Mutating a nanobody against a DUF4258 protein

A loop glutamate, just past the end of a helix, sat in the middle of the site, with hydrophobic side chains close by. It belonged to the target, a DUF4258 domain-containing protein from Methanococcoides. The binder was a nanobody, numbered here sequentially along its chain, not by an antibody scheme.

Target sequence: MNIKEFQELLSSIEIYDLIFTDHFKMRVEGRELKQFADIDQLHAILTTEVPKGIVNQEDNKFKIIYGINDKYDAILICAVRSESPVRISLITCIKQEANRRVK

Starting nanobody: QVQLQESGGGLVQAGGSLRLSCAASGRTSSINTMGWFRQAPGKEREFVAAINGRGSYTKYVDSVKGRFTISRDNSKNTVYLEMNSLKPEDTAVYYCGASSGILLFLSDLDDDYYWGQGTQVTVSS

Structure prediction before any mutation:
Amino acid sequence: MNIKEFQELLSSIEIYDLIFTDHFKMRVEGRELKQFADIDQLHAILTTEVPKGIVNQEDNKFKIIYGINDKYDAILICAVRSESPVRISLITCIKQEANRRVK
Amino acid sequence: QVQLQESGGGLVQAGGSLRLSCAASGRTSSINTMGWFRQAPGKEREFVAAINGRGSYTKYVDSVKGRFTISRDNSKNTVYLEMNSLKPEDTAVYYCGASSGILLFLSDLDDDYYWGQGTQVTVSS
């Protein structure tokens, strides 16, 4: 799927469409990204917030960029495992300096 | 640069209503979250309300829930605060804030926002 189709998919997802593991939760807590450790907050971010950008890394793998503040972004990596039914795997999230260009 | 201009403050009796406006100009494409803070004399600036870039999610301090409503008009780059059932305790300078960050990451700390000059709200008994 292309980026536009992926954005439309995100706007209508349900919590049960997300593969949210204890491993992912522990990883994001350790990176000062606690908002992604709560599935309700993560779902709200995915469905309501406007990202700075989305990059398709592979056919089914996406990098979503959210602004934290003027200095930092949160980079969420996820994969679409299935479209029927919808299954989205939450792979990792990292904190990155916002003024960095594509590198 | 983003410039923020508040308006709509004034003197009102307890139980009354006011509507604050804040227009953004300059590099408005970098704005995501907008909000309102207030500072009473001799006190620290405190969070009042915020609204996300799409206008679909809002956050309020507990003391104003059910009385204040935040909204935005993105075609005008303007955020509003409708204040109802005003109390003397609401007396403060009200500041408009803007941030490039998403609301769900932002804290109540003012170092995450750019500020306007403020507008005075005075609620008399």

All structures and outcomes came from computed models of the complex, and none was measured.

That glutamate was Glu49. The nanobody's CDR3 lay across it and reached the target's strand at Tyr66 to Asn69 and the loop residue Asp70. CDR1 and CDR2 met the target around Thr48 and Val50. Each step mutated the working design, the best sequence so far, and was compared with it.

In step 1, predicted binding with Gly101Trp/Leu106Met worsened. In CDR3, Gly101 had grazed the target's Gly67, Ile68 and Asn69, and Leu106 had grazed Ile68. The variant had no reliable pose. Tryptophan may have crowded the strand, but the two mutations could not be separated, and both were dropped.

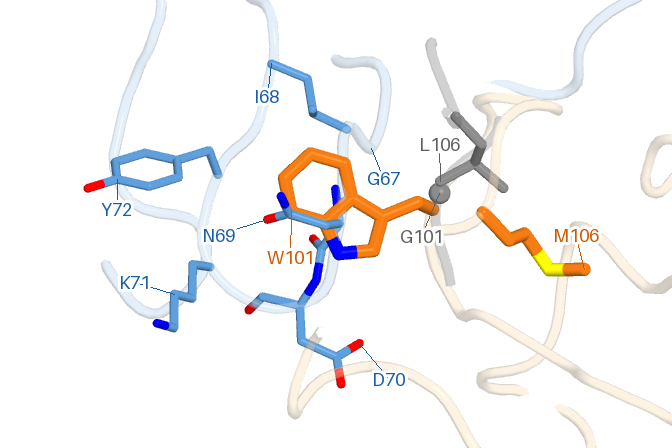
Gly101Trp/Leu106Met laid onto the earlier pose near target Gly67 to Tyr72, with old side chains gray, new ones orange and target residues blue. Here and below, any dashes link polar atoms that lie close in one sampled model; the text counts only contacts that most of the models share.

In step 2, modelled binding to the target, given Asp112Val, dropped. This CDR3 aspartate had only brushed the target's Asn69, and with valine the complex could not be placed with confidence. So light a contact did not explain the loss. Asp112 stayed.

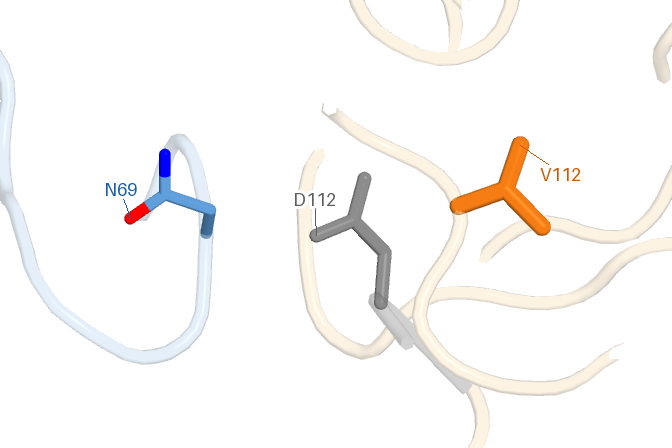
Asp112Val beside target Asn69.

In step 3, Phe105Ser pushed expected binding essentially nowhere. The CDR3 phenylalanine had rested against the target's Gln35, Phe36, Ile68 and Ala74. Serine kept only Ile68, but added a hydrogen bond to its backbone, which perhaps offset the lost packing. With no gain, the mutation was not kept.

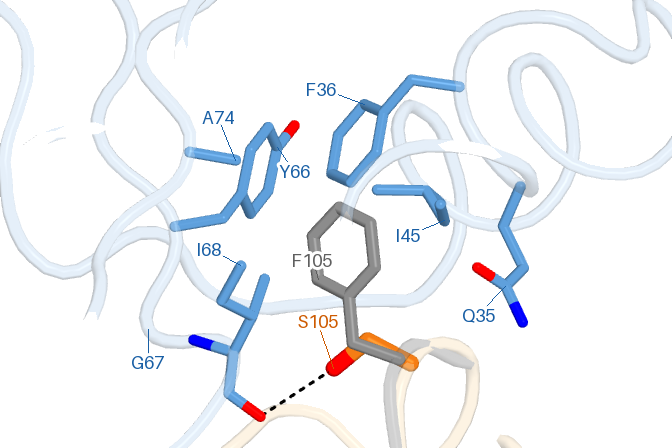
Phe105Ser near target Gln35, Phe36, Ile68 and Ala74.

In step 4, computed binding with Ser100Phe held. The CDR3 serine had hydrogen-bonded to the target's Asp70, whereas phenylalanine lay against that residue. The two kinds of contact seemed roughly interchangeable here, and Ser100 remained.

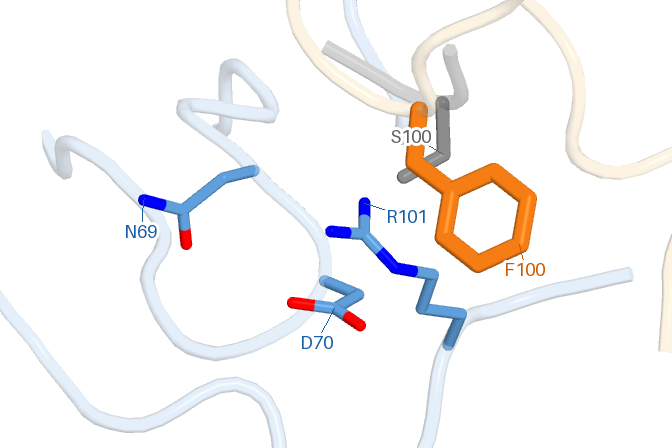
Ser100Phe near target Asn69, Asp70 and Arg101.

In step 5, predicted binding, given Gly101Phe, fell. Glycine's light contact with the target's Gly67 to Asn69 gave way to an uncertain pose. This time the mutation stood alone, suggesting that a ring did not fit where CDR3 passed the strand. It was discarded.

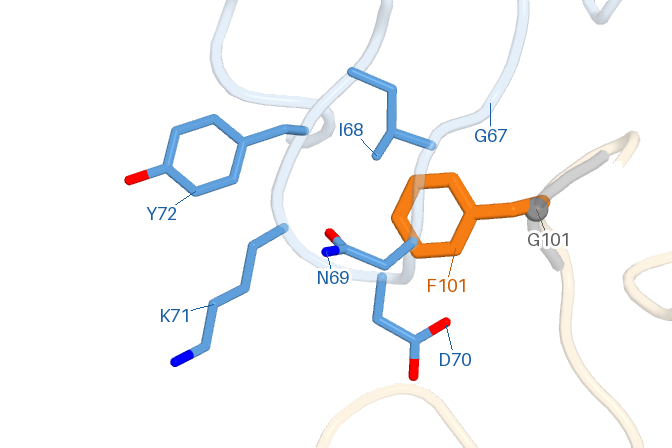
Gly101Phe laid onto the earlier pose near target Gly67 to Tyr72.

In step 6, Asn52Tyr pushed modelled binding downward. Asn52, in CDR2, had hydrogen-bonded to the backbone of the target's Thr48, and the variant found no dependable placement. Tyrosine carries its polar group much farther out than asparagine, so it probably could not make the same bond. Asparagine was retained.

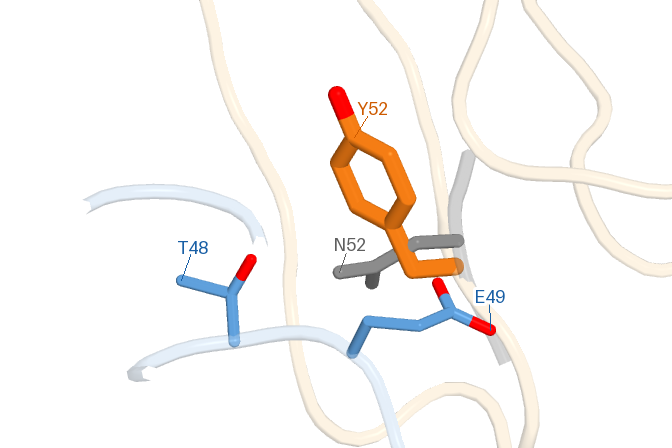
Asn52Tyr beside target Thr48 and Glu49.

In step 7, predicted binding with Leu104Met improved. The CDR3 leucine had sat against Ala44 and Ile45 on the target's helix, with a backbone hydrogen bond to Glu49. Methionine kept all this and also packed against Glu49. Its longer, unbranched side chain may have followed the surface more closely. Met104 entered the working design.

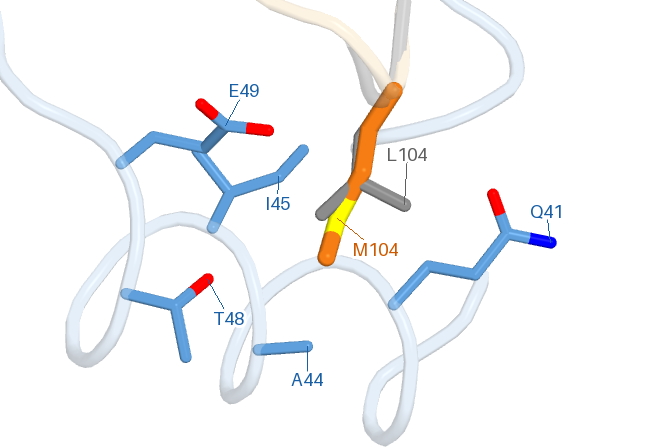
Leu104Met near target Ala44, Ile45 and Glu49.

In step 8, expected binding, given Gly101Arg, dropped sharply. Where glycine had skimmed the target's Gly67 to Asn69, arginine left no trustworthy pose. A flexible, charged side chain thus did not rescue the position, pointing to a need for glycine's small size or backbone freedom. Gly101 stayed.

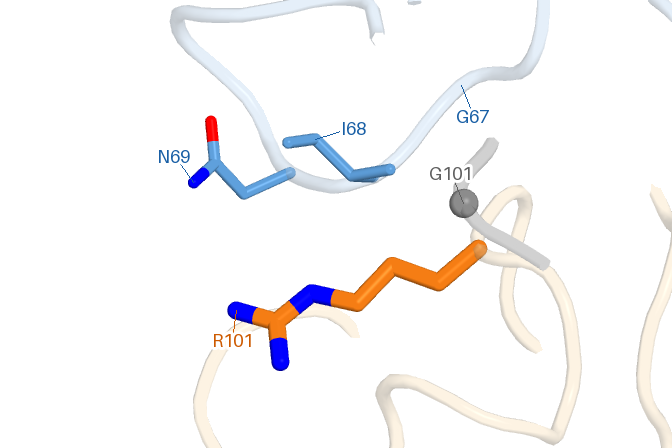
Gly101Arg beside target Gly67, Ile68 and Asn69.

In step 9, Gly53Ala pushed computed binding upward. This CDR2 glycine had hardly reached the target's Val50, but alanine's methyl group settled against it. The nanobody's Ser56 also regained a hydrogen bond to the Thr48 backbone that the starting design had made. A small hydrophobic addition apparently suited the valine and may have steadied the loop. Ala53 was carried forward.

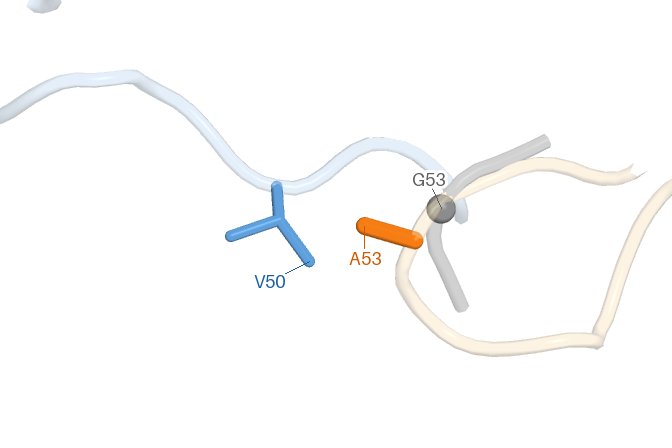
Gly53Ala beside target Val50.

In step 10, predicted binding with Tyr114Asp was about unchanged. The CDR3 tyrosine had both leaned on the target's Asp70 and hydrogen-bonded to it. Aspartate, sharing Asp70's charge, made no lasting target contact, and the nanobody's Ser56 lost its bond to Thr48. These contacts seemed dispensable, though the mutation was not adopted.

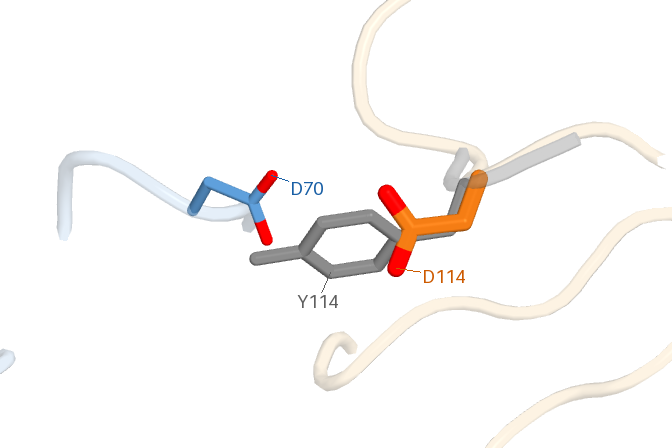
Tyr114Asp near target Asp70.

In step 11, modelled binding, given Ile102Tyr/Leu103Asn, dropped steeply. In CDR3, Ile102 had nestled against the target's Ile45, Glu49 and Tyr66 and formed a backbone-to-backbone hydrogen bond with Gly67. The backbone of Leu103 had bonded to Glu49. The variant had no credible pose. Either the bulkier ring or the lost leucine could have been responsible, and neither mutation was kept.

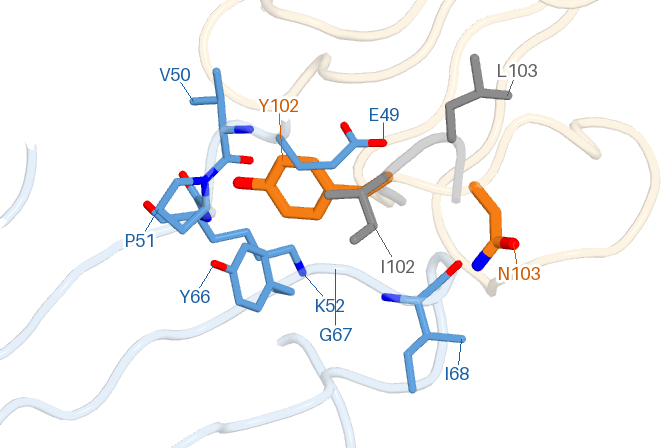
Ile102Tyr/Leu103Asn laid onto the earlier pose near target Glu49, Val50, Tyr66 and Gly67.

In step 12, Ile102Glu pushed predicted binding far downward. Isoleucine's fit against the target's Ile45, Glu49 and Tyr66 gave way to an unresolved pose. A carboxylate was presumably a poor substitute in a largely hydrophobic niche, especially beside the negative Glu49. Ile102 remained.

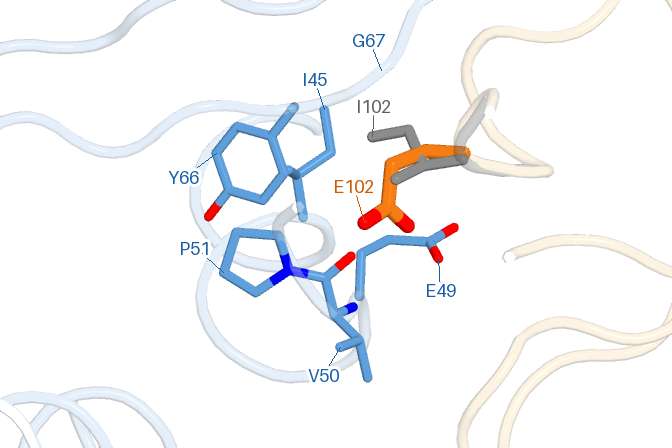
Ile102Glu laid onto the earlier pose near target Ile45, Glu49, Tyr66 and Gly67.

In step 13, computed binding with Met104Asn worsened. Asparagine preserved the backbone bond to the target's Glu49 and the packing on Ile45 and Glu49, but lost methionine's packing on Ala44. Together with step 7, this suggested that the helix face preferred a long, nonpolar partner. Methionine stayed.

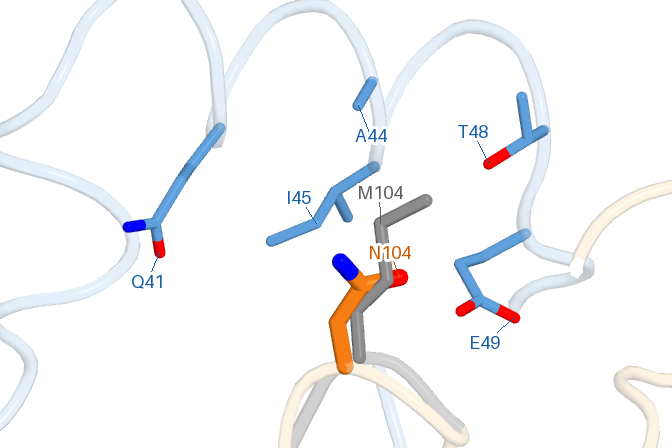
Met104Asn near target Ala44, Ile45 and Glu49.

In step 14, expected binding, given Leu106Ile, stayed level. Both side chains merely brushed the target's Ile68, so moving the branch point changed little at the interface. The working design kept Leu106.

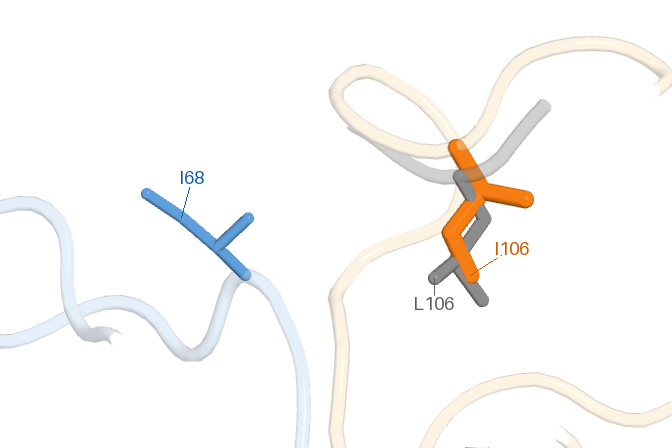
Leu106Ile beside target Ile68.

In step 15, Tyr57Met pushed predicted binding upward. The CDR2 tyrosine had just touched the target's Glu49, while methionine lightly touched Ala44, Thr48 and Glu49. Elsewhere, the backbone of the nanobody's Met104 gained a hydrogen bond to the target's Gln35. The direct contacts were too faint to explain much, although the slimmer side chain may have let the loops settle. Met57 joined the working design.

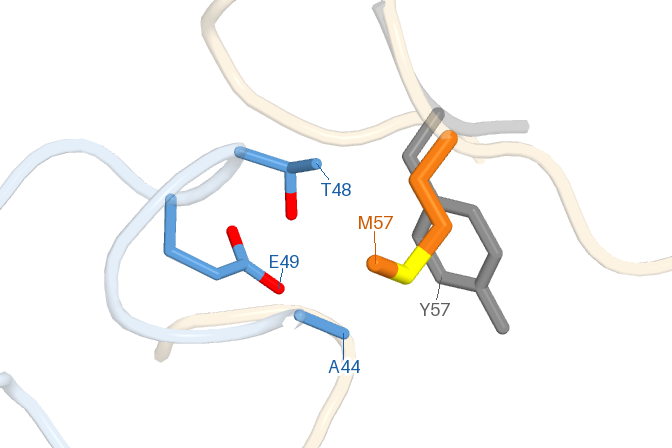
Tyr57Met near target Ala44, Thr48 and Glu49.

In step 16, modelled binding with Gly101Asp worsened greatly. Glycine's close passage along the target's Gly67 to Asn69 was again replaced by an unreliable pose. Aromatic, positive and negative replacements had all fared poorly, so space or backbone shape seemed a likelier cause than charge. Glycine was retained.

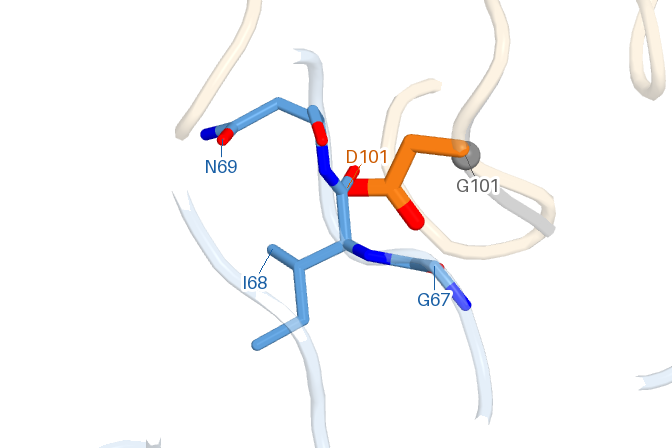
Gly101Asp laid onto the earlier pose beside target Gly67, Ile68 and Asn69.

In step 17, predicted binding, given Tyr114Ser, stayed about level. Serine scarcely reached the target's Asp70, giving up tyrosine's hydrogen bond and packing. As in step 10, those contacts appeared to contribute little. The working design was unchanged.

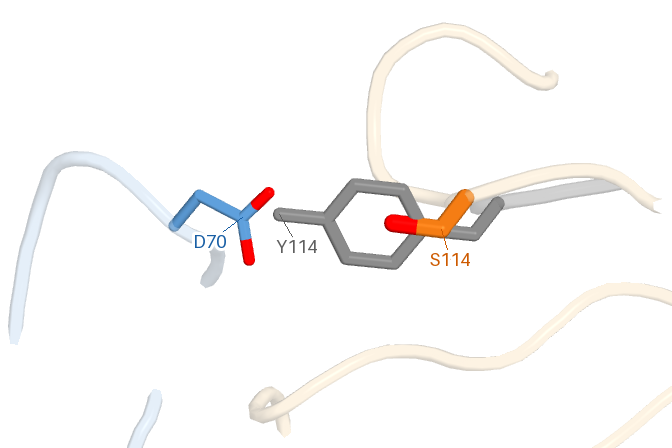
Tyr114Ser near target Asp70.

In step 18, Phe105Leu/Tyr114Arg pushed computed binding upward. Leucine kept phenylalanine's packing on the target's Gln35, Phe36 and Ile68, though not on Ala74. Arginine replaced tyrosine's contacts with a salt bridge to Asp70, and the nanobody's Met104 recovered packing on Ala44. Both the charge pairing and the smaller hydrophobic side chain were plausible causes, but neither mutation was tried alone. Both were carried forward.

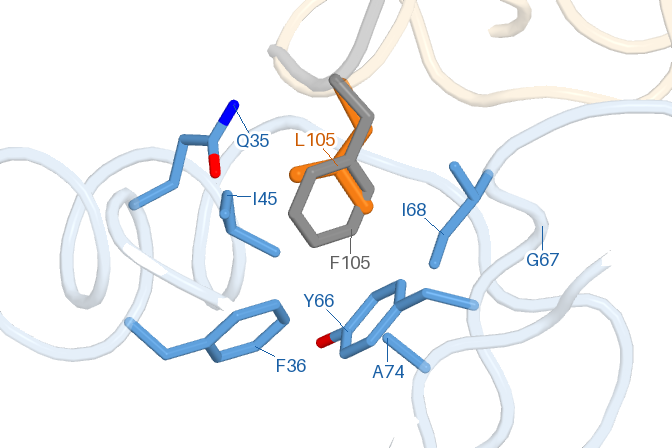
Phe105Leu near target Gln35, Phe36, Ile68 and Ala74.

In step 19, predicted binding with Ile102Ser worsened substantially. Serine kept the backbone-to-backbone bond with the target's Gly67, added another hydrogen bond to that backbone and still lay against Glu49. However, it lost Ile45 and Tyr66. The extra bond apparently could not replace hydrophobic packing, a reading consistent with step 12. Isoleucine stayed.

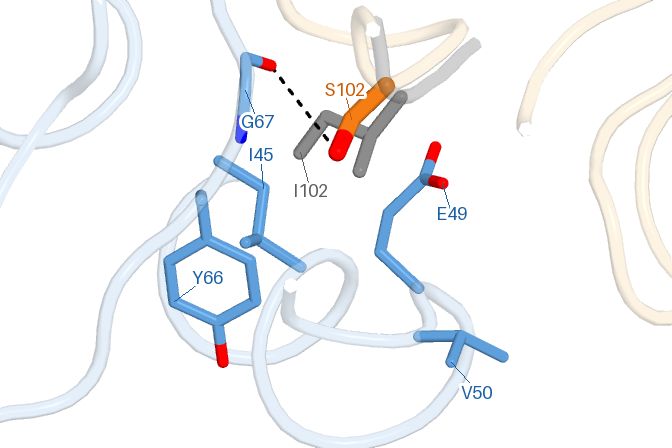
Ile102Ser near target Ile45, Glu49, Tyr66 and Gly67.

The best design was therefore the one from step 18, carrying Gly53Ala/Tyr57Met/Leu104Met/Phe105Leu/Tyr114Arg. Its predicted binding was far better than the starting nanobody's, and its interface was modelled with confidence. In that model Met57 rested against the target's Thr48, and Met104 also reached Gln41.

Final nanobody: QVQLQESGGGLVQAGGSLRLSCAASGRTSSINTMGWFRQAPGKEREFVAAINARGSMTKYVDSVKGRFTISRDNSKNTVYLEMNSLKPEDTAVYYCGASSGILMLLSDLDDDYRWGQGTQVTVSS

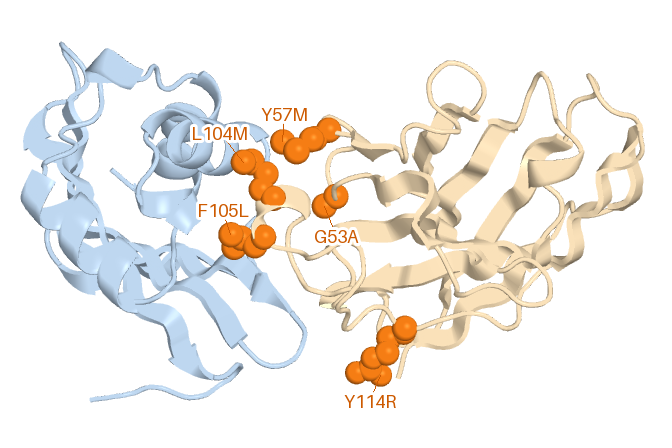
The whole final complex, with the target pale blue, the nanobody pale orange and the side chains that differ from the start as orange spheres.

For this target, the predictions favored a CDR3 with glycine at 101 beside the strand, isoleucine at 102 against the target's Ile45 and Tyr66, and methionine at 104 along the helix, with the backbone of 103 and 104 bonded to Glu49. In CDR2 they favored asparagine at 52 for the target's Thr48 backbone, alanine at 53 against Val50, and methionine over tyrosine at 57. Leucine at 105 near the target's Phe36 and Ile68, and arginine at 114 opposite Asp70, were favored as a pair. Nanobody positions 100, 105, 106 and 114 tolerated the single changes tried. The things to avoid, by these predictions, were bulky or charged residues at 101, polar or acidic ones at 102, a short polar one at 104, tyrosine at 52 and valine in place of Asp112.